User: The target is a bacterial protein annotated as containing a methylated-DNA-[protein]-cysteine S-methyltransferase DNA binding domain. Where does this nanobody sit on it?

Target: MVSYFSNNTSLENRALQIWQVLIGFSYDRKITTYGEIADILGYKGAGTMDRQLGHILHFCSQNKLPPLSVLVVNAETGLPGDGFDSIGDLHKSREKVFNYDWFNLMPPTPEQFAQSWSVAEENDFNI

Starting nanobody: DVQLQASGGGSVQAGGSLRLSCVASQNISSFYSTGWYRQVPGSQRERVALIHFGDIKYAGSVEGRFTISRDNAKNSIYLQMNNLKPEDSAVYYCRASGDDSYWGQGTQVTVSS

Structure prediction before any mutation:
Amino acid sequence: MVSYFSNNTSLENRALQIWQVLIGFSYDRKITTYGEIADILGYKGAGTMDRQLGHILHFCSQNKLPPLSVLVVNAETGLPGDGFDSIGDLHKSREKVFNYDWFNLMPPTPEQFAQSWSVAEENDFNI
Amino acid sequence: DVQLQASGGGSVQAGGSLRLSCVASQNISSFYSTGWYRQVPGSQRERVALIHFGDIKYAGSVEGRFTISRDNAKNSIYLQMNNLKPEDSAVYYCRASGDDSYWGQGTQVTVSS
Repeated sequence: MVSYFSNNTSLENRALQIWQVLIGFSYDRKITTYGEIADILGYKGAGTMDRQLGHILHFCSQNKLPPLSVLVVNAETGLPGDGFDSIGDLHKSREKVFNYDWFNLMPPTPEQFAQSWSVAEENDFNI
Repeated sequence: DVQLQASGGGSVQAGGSLRLSCVASQNISSFYSTGWYRQVPGSQRERVALIHFGDIKYAGSVEGRFTISRDNAKNSIYLQMNNLKPEDSAVYYCRASGDDSYWGQGTQVTVSS
């Protein structure tokens, strides 16, 4: 039986949906924008997908993977959004992303993304 | 290293309001998470309010009374505290998290009956 993202719209499912686009863009060494991803995936509005990308950021950080989310920039500034900070070394971060063999990595599950998000929130409690 | 400077604490009577401010030494756009915590002597520090990639959460005891906000242009994080109760008395700490996490030094809030 097949499942569709249109019936599974939680942040962690959307994180997986975006992940699939970004690993292809990494192979092509492509920087993309919030708007382009929204157009590809049929998301409404010009809003941010920062929470979904935040799931990707936390998963990569906690598993010592390159920060895949740095491929996504705000079209107006040309820079990643708030909290996706590679400011001192954006070029190096992108090179790490582009040079990683993402297609050899088993795709993370929505549950893994949700766990990474929860771990990040719990770290804010654990002093 | 990032420095967070918390201010705005003080003494008020129950039912009063205070606005806490936290100014960061670098752009707060570098942090995916910013929040306010509080600690009563002898107790563990508890989270009061959090902004995490724009997702806002409050402790149940303050929901509806407290409002967290951030202003990237002013490098500041705020906590508007309304309808204060004696049990809100604590030292309030701001926190910012990105690659690393940083704490402010705290500001005392004292609410009298």

Model: It covers helical surfaces around the target's His58 and Asp124, a loop around Gly83, and the tail ending at Ile127. Numbering runs sequentially along each chain, not by an antibody scheme. Every structure and every effect on binding here is a computational prediction, not a measurement.

User: In the first round, how would the binder fare with lysine in place of Asn27?

Model: Likely on par with the start, which remains the working design. Neither residue makes a steady target contact from this CDR1 position, which may be why the added charge matters little.

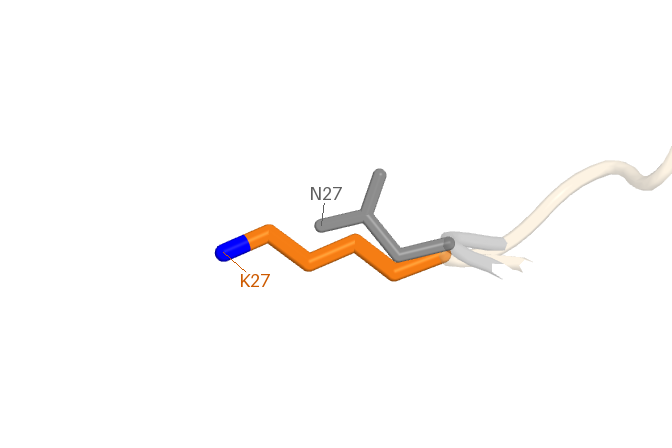
Lysine (orange) in place of Asn27 (gray), with no target residue (blue in close-ups) near enough to draw. The close-ups each come from a single predicted structure, whose polar contacts are dashed; the text counts only contacts that most of the models share.

User: What would you expect from isoleucine in place of Tyr32?

Model: Expect much weaker binding. In CDR1, tyrosine rests against the target's Leu57, His58 and Gly83. Isoleucine trades His58 for the target's Ile127, and the binder's Ser97 loses its hydrogen bond to target Asp124. A branched chain may be a poor substitute for a flat ring here.

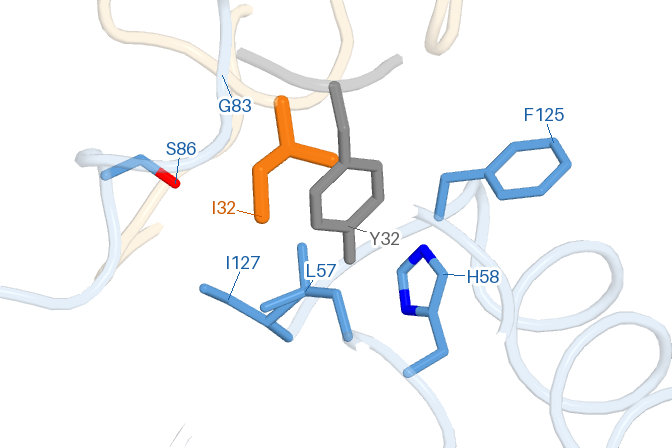
Isoleucine in place of Tyr32, with target Leu57, His58, Gly83 and Ile127.

User: Does isoleucine in place of Phe53 weaken predicted binding?

Model: No, it is predicted to strengthen it, and this becomes the working design. The CDR2 phenylalanine spreads across a patch including the target's Leu57, His58 and Trp117. Isoleucine sits more compactly against target Asp50, Gly54 and Phe84, while the binder's His52 gains a hydrogen bond to target Asp124 and its Ser97 loses one. The smaller side chain may let the loop settle better.

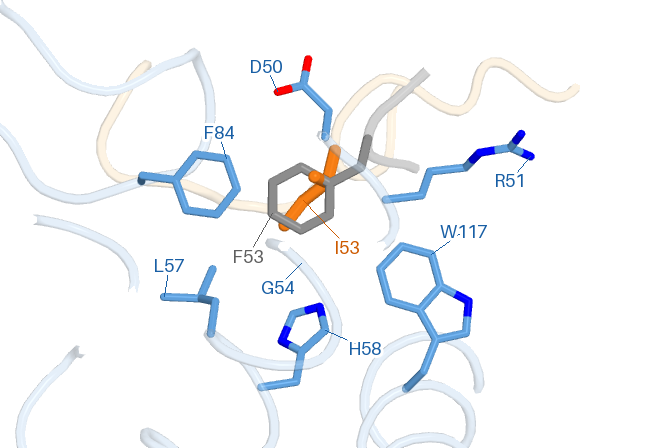
Isoleucine in place of Phe53, with target Asp50, Gly54, His58, Phe84 and Trp117.

User: Does modelled binding survive histidine in place of Tyr32 intact?

Model: No, it is predicted to weaken sharply. Tyrosine now lies against the target's His58 and hydrogen-bonds to its Asn123. The variant cannot be placed reliably, but histidine's shorter reach may keep it from bridging them.

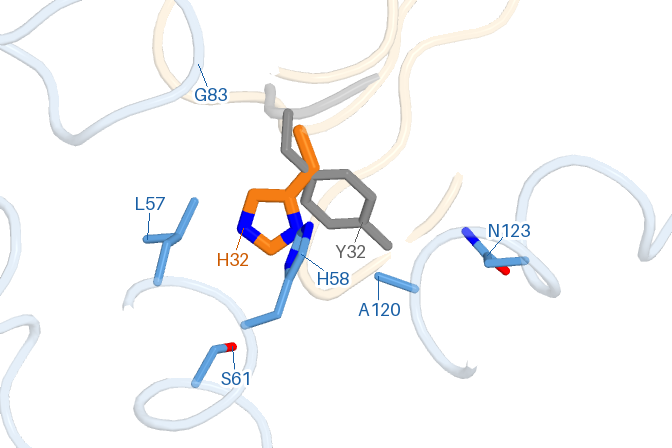
Histidine in place of Tyr32, overlaid on the earlier pose, with target His58 and Asn123.

User: Is tryptophan in place of Ile53 predicted to be an improvement?

Model: No, a large step backward. Tryptophan gives up the target's Asp50, recovers much of phenylalanine's old patch and hydrogen-bonds to target His58. Meanwhile the binder's His52 loses its bond to target Asp124, and its Arg45 leaves target Ile127. Despite the broader contact, the bulk may shift how the nanobody sits.

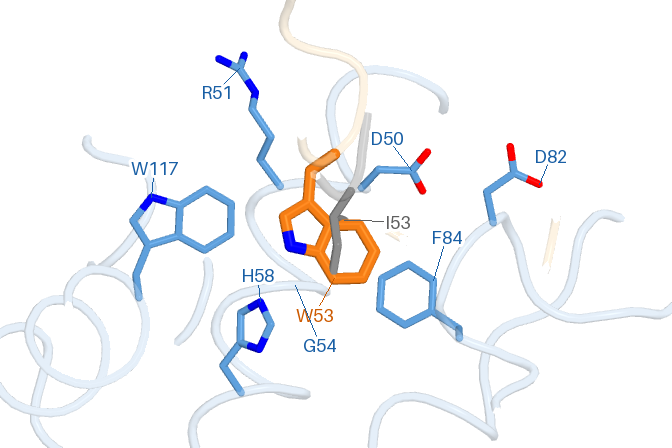
Tryptophan in place of Ile53, with target Asp50, Gly54, His58, Phe84 and Trp117.

User: How would the binder fare with arginine in place of Ile53?

Model: Likely far worse than the working design, and no dependable bound arrangement emerges. Although the target's Asp50 offers an opposite charge, a long, charged chain probably fits poorly where isoleucine meets target Gly54 and Phe84.

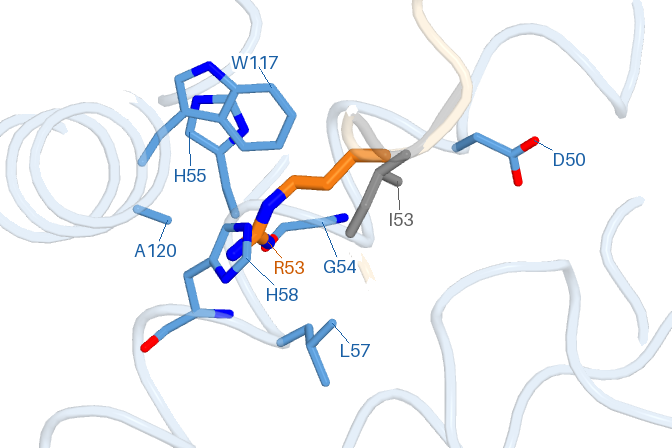
Arginine in place of Ile53, overlaid on the earlier pose, with target Asp50, Gly54 and Trp117.

User: What should I expect from valine in place of His52?

Model: Expect much weaker binding. This CDR2 histidine hydrogen-bonds to the target's His58 and Asp124 and leans on its Trp117, Ala120 and Glu121. The variant's placement is uncertain, but a wholly nonpolar side chain may be unwelcome beside those polar groups.

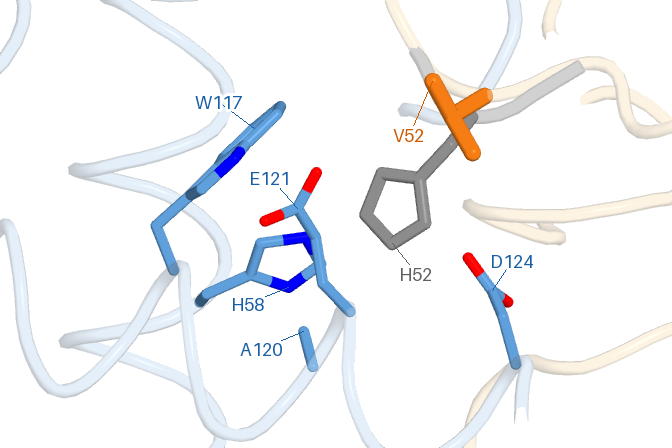
Valine in place of His52, overlaid on the earlier pose, with target His58, Glu121 and Asp124.

User: Does tyrosine in place of Ser97 make a weaker binder?

Model: Yes, a far weaker one by prediction. This CDR3 serine hydrogen-bonds to the target's Asn123, and the variant has no trustworthy pose. Tyrosine also carries a hydroxyl, but on a large ring that probably overshoots or crowds that partner.

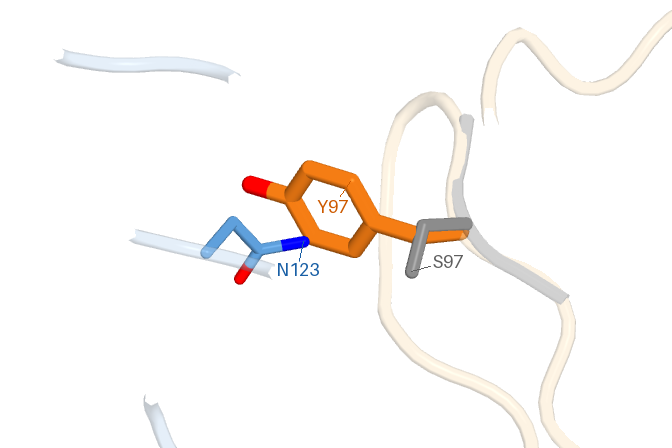
Tyrosine in place of Ser97, overlaid on the earlier pose, with target Asn123.

User: Does binding hold up with asparagine in place of Ser33?

Model: No, computed binding falls steeply. Serine hydrogen-bonds from CDR1 to the target's Asp124, whereas the variant yields no convincing complex. Asparagine can donate hydrogen bonds too, so size or geometry is the likelier problem.

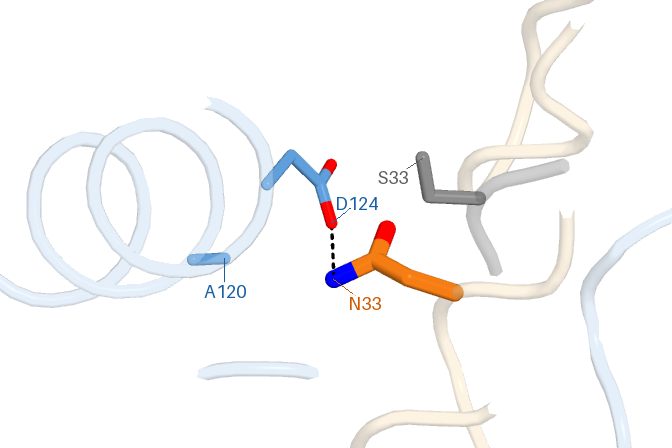
Asparagine in place of Ser33, with target Ala120 and Asp124.

User: Is histidine in place of Leu50 predicted to improve on the working design?

Model: No, it is a step backward. The CDR2 leucine presses against the target's Asp124, while histidine only grazes that residue and target Glu121. The binder's His52 and Arg95 each lose a hydrogen bond, though its Ser97 gains one. Leucine's shape may help hold this polar network in position.

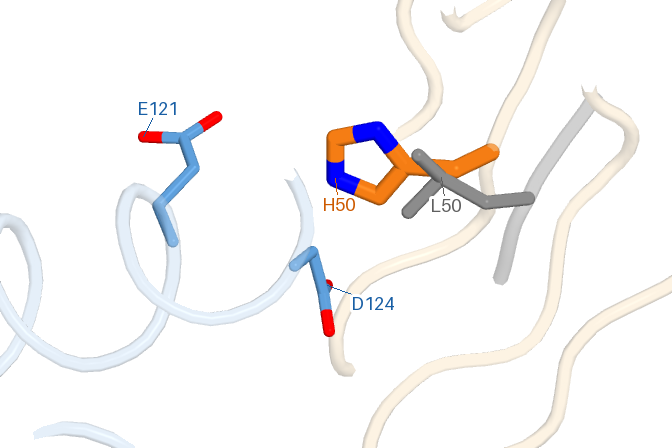
Histidine in place of Leu50, with target Glu121 and Asp124.

User: Were the binder to carry valine in place of Phe31, how would it fare?

Model: Likely far worse. Both residues merely brush the target's Gly83, so direct contacts do not explain it. The binder's His52 and Arg95 lose hydrogen bonds to target Asp124 and Asn126 respectively, hinting that the ring supports the interface indirectly, perhaps by shaping CDR1.

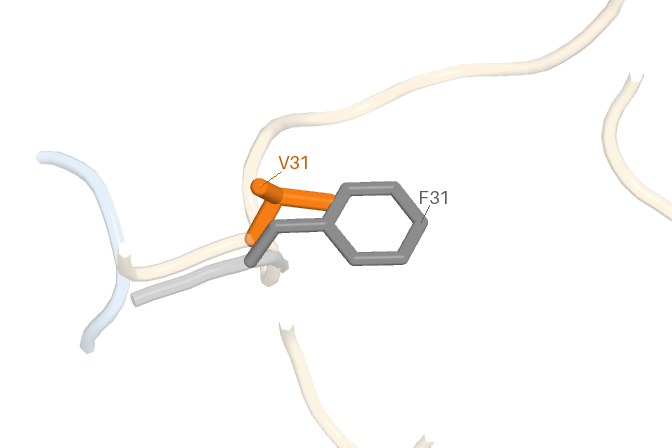
Valine in place of Phe31, with no target residue near enough to draw.

User: What would you expect with tyrosine in place of Arg95?

Model: Expect much weaker binding. From CDR3, arginine hydrogen-bonds to the target's backbone at Asn123, Asp124 and Asn126. No reliable pose emerges with tyrosine, whose lone hydroxyl presumably cannot replace arginine's fan of donors.

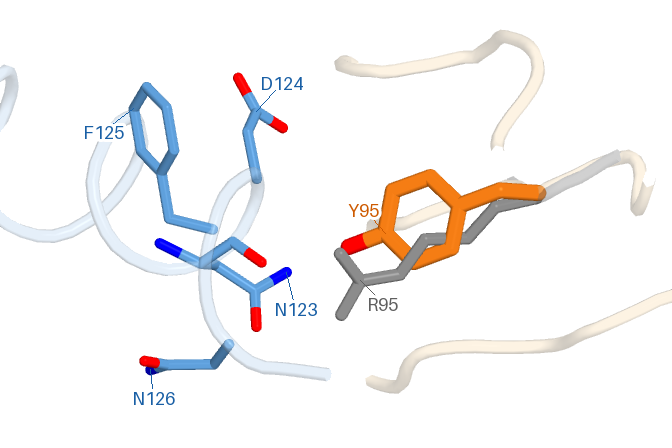
Tyrosine in place of Arg95, overlaid on the earlier pose, with target Asn123, Asp124 and Asn126.

User: Does aspartate in place of Ser101 weaken binding?

Model: Yes, the predicted loss is large. This CDR3 serine hydrogen-bonds to the target's Asn123, and the variant's position is unresolved. Aspartate removes a hydroxyl donor and brings negative charge toward an acidic stretch of the target, and either could be costly.

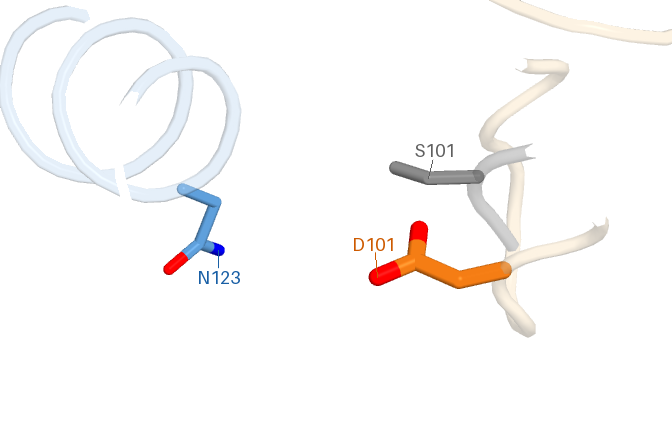
Aspartate in place of Ser101, with target Asn123.

User: Does binding survive alanine in place of Ser30?

Model: Yes, and it is predicted to improve, so the change joins Ile53 in the working design. Serine only skims the target's Gly83 and Ser86, whereas alanine nestles against its Asp85, Ser86 and Ile87. The binder's Asn27 gains a hydrogen bond to target Asp85, its Ser29 pairs backbone to backbone with that residue, and its Phe31 meets target Ile87. A small nonpolar side chain seems to let CDR1 lie closely along this loop.

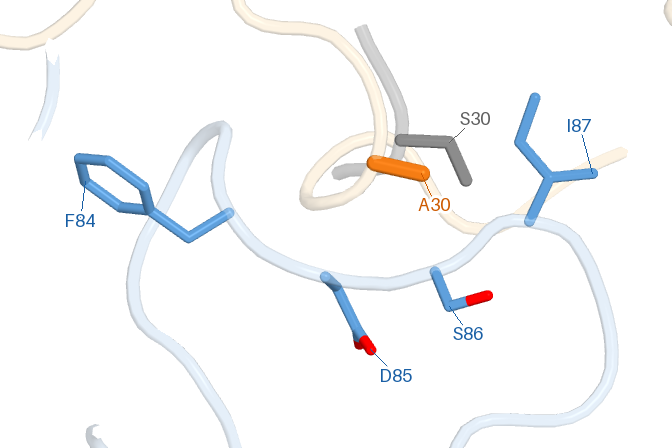
Alanine in place of Ser30, with target Phe84, Asp85, Ser86 and Ile87.

User: Is threonine in place of His52 a predicted improvement?

Model: Yes, and it is carried forward with Ala30 and Ile53. Threonine gives up histidine's hydrogen bonds and packing, barely reaching the target's Asp124. Elsewhere, the binder's Asp99 gains a hydrogen bond to target Ser61, while its Asp55 loses a salt bridge with target Arg51 but escapes the like charge of target Glu121. The benefit may therefore be indirect. The contrast with similarly shaped valine suggests that polarity matters, although that round lacks Ala30.

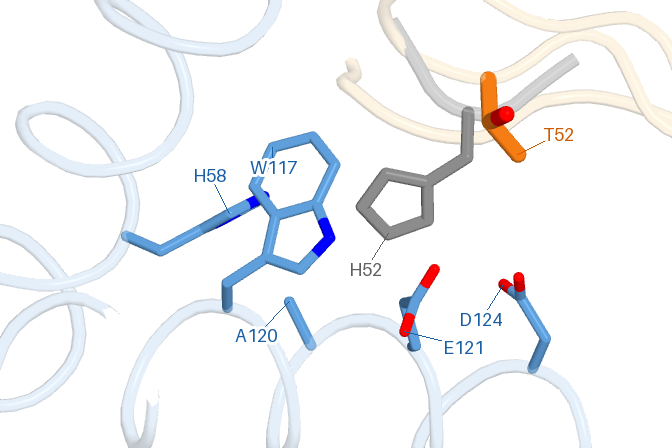
Threonine in place of His52, with target His58, Trp117, Glu121 and Asp124.

User: How would this working design fare with arginine in place of Ile53?

Model: Likely far worse, again without a credible pose. Isoleucine now touches the target's Asp50, Arg51, Gly54, Phe84 and Trp117. Arginine's length and charge appear to suit that patch no better in this background.

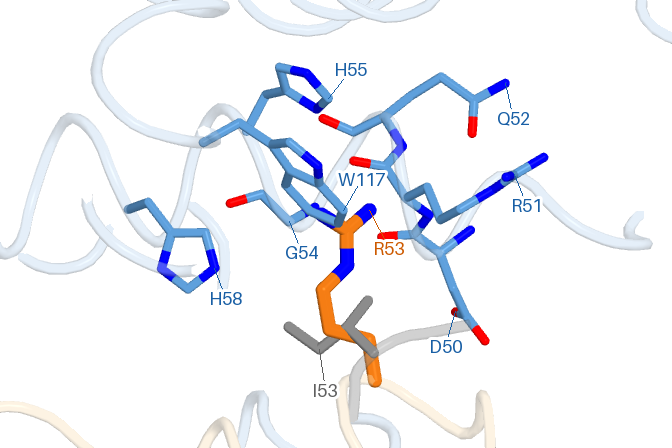
Arginine in place of Ile53, overlaid on the earlier pose, with target Asp50, Arg51, Gly54 and Trp117.

User: What do you expect from threonine in place of Asp99?

Model: Expect much weaker binding. The CDR3 aspartate hydrogen-bonds to the target's Ser61, and the variant cannot be positioned with confidence. Threonine may lack the reach for that bond, or it may alter the loop's shape.

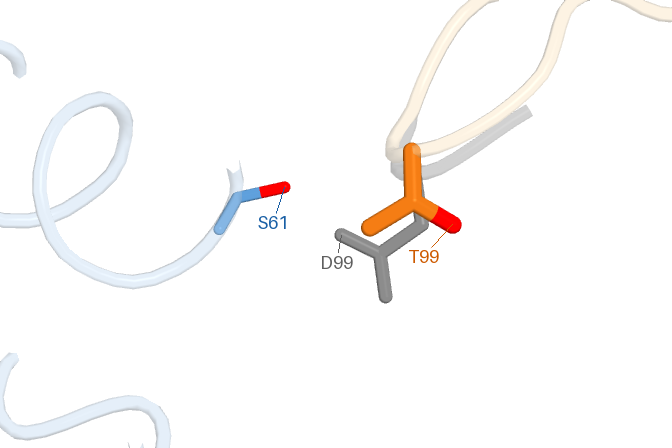
Threonine in place of Asp99, overlaid on the earlier pose, with target Ser61.

User: Does phenylalanine in place of Ser29 make this a weaker binder?

Model: Yes, far weaker as modelled. This CDR1 serine hydrogen-bonds to the target's Asp82, and its backbone pairs with that of target Gly83, Phe84 and Asp85. The variant has no well-defined placement. Phenylalanine removes the hydroxyl and plausibly pushes the backbones apart.

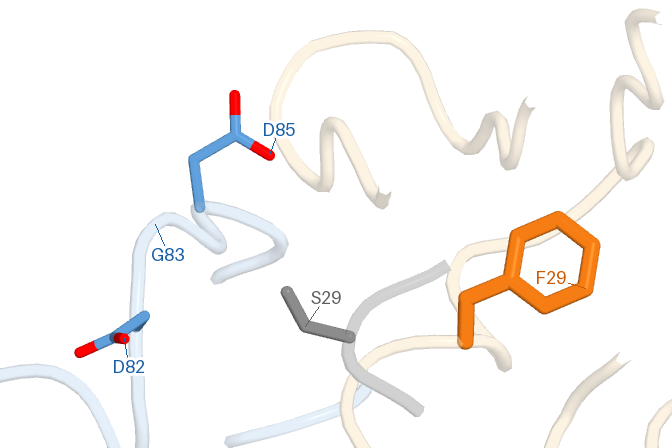
Phenylalanine in place of Ser29, with target Asp82, Gly83 and Asp85.

User: Does binding stay intact with phenylalanine in place of Tyr32?

Model: No, it is predicted to weaken. The ring stays against the target's His58 and trades its Ala120 for Leu57, but the hydrogen bond to target Asn123 disappears. The setback is milder than with isoleucine or histidine in earlier backgrounds, suggesting that both the six-membered ring and its hydroxyl contribute.

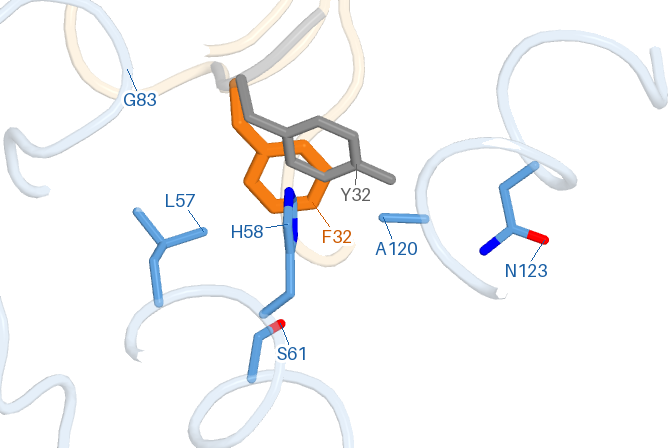
Phenylalanine in place of Tyr32, with target Leu57, His58, Ala120 and Asn123.

User: Which design comes out best overall?

Model: The one with alanine in place of Ser30, threonine in place of His52 and isoleucine in place of Phe53. It is predicted to bind far better than the start, and its interface is modelled with confidence.

Final nanobody: DVQLQASGGGSVQAGGSLRLSCVASQNISAFYSTGWYRQVPGSQRERVALITIGDIKYAGSVEGRFTISRDNAKNSIYLQMNNLKPEDSAVYYCRASGDDSYWGQGTQVTVSS

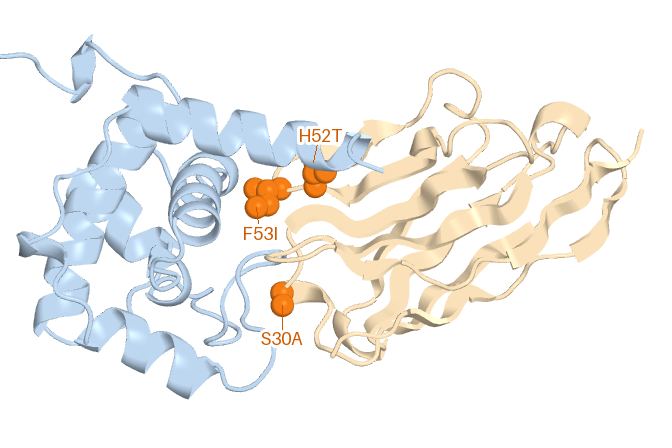
The final complex, with the target pale blue, the binder pale orange and the changed side chains as orange spheres.

User: What does this target want from a binder?

Model: The predictions favor a CDR1 that lies close along the target's loop from Asp82 to Ile87, with small residues, serine and alanine, at binder positions 29 and 30. They also favor keeping the binder's Phe31, and its Tyr32 to bridge target His58 and Asn123.

Around the target's Asn123 and Asp124, they favor well-placed hydrogen bonds from the binder's short Ser33, Ser97 and Ser101 and its long Arg95, with Leu50 packed alongside. The binder's Asp99 adds a link to target Ser61. In CDR2, the preference is for small, polar threonine at 52 and compact, nonpolar isoleucine at 53. The binder's framework also meets the target's tail through Tyr37, Arg45, Arg47 and Trp103, though no round tests them.

On the binder, the predictions argue against larger residues at 29, 33 and 97, negative charge at 101, valine at 52, and tryptophan or arginine at 53. More contact is not always better here, since at both 52 and 53 a favored change reduces that side chain's own contact with the target.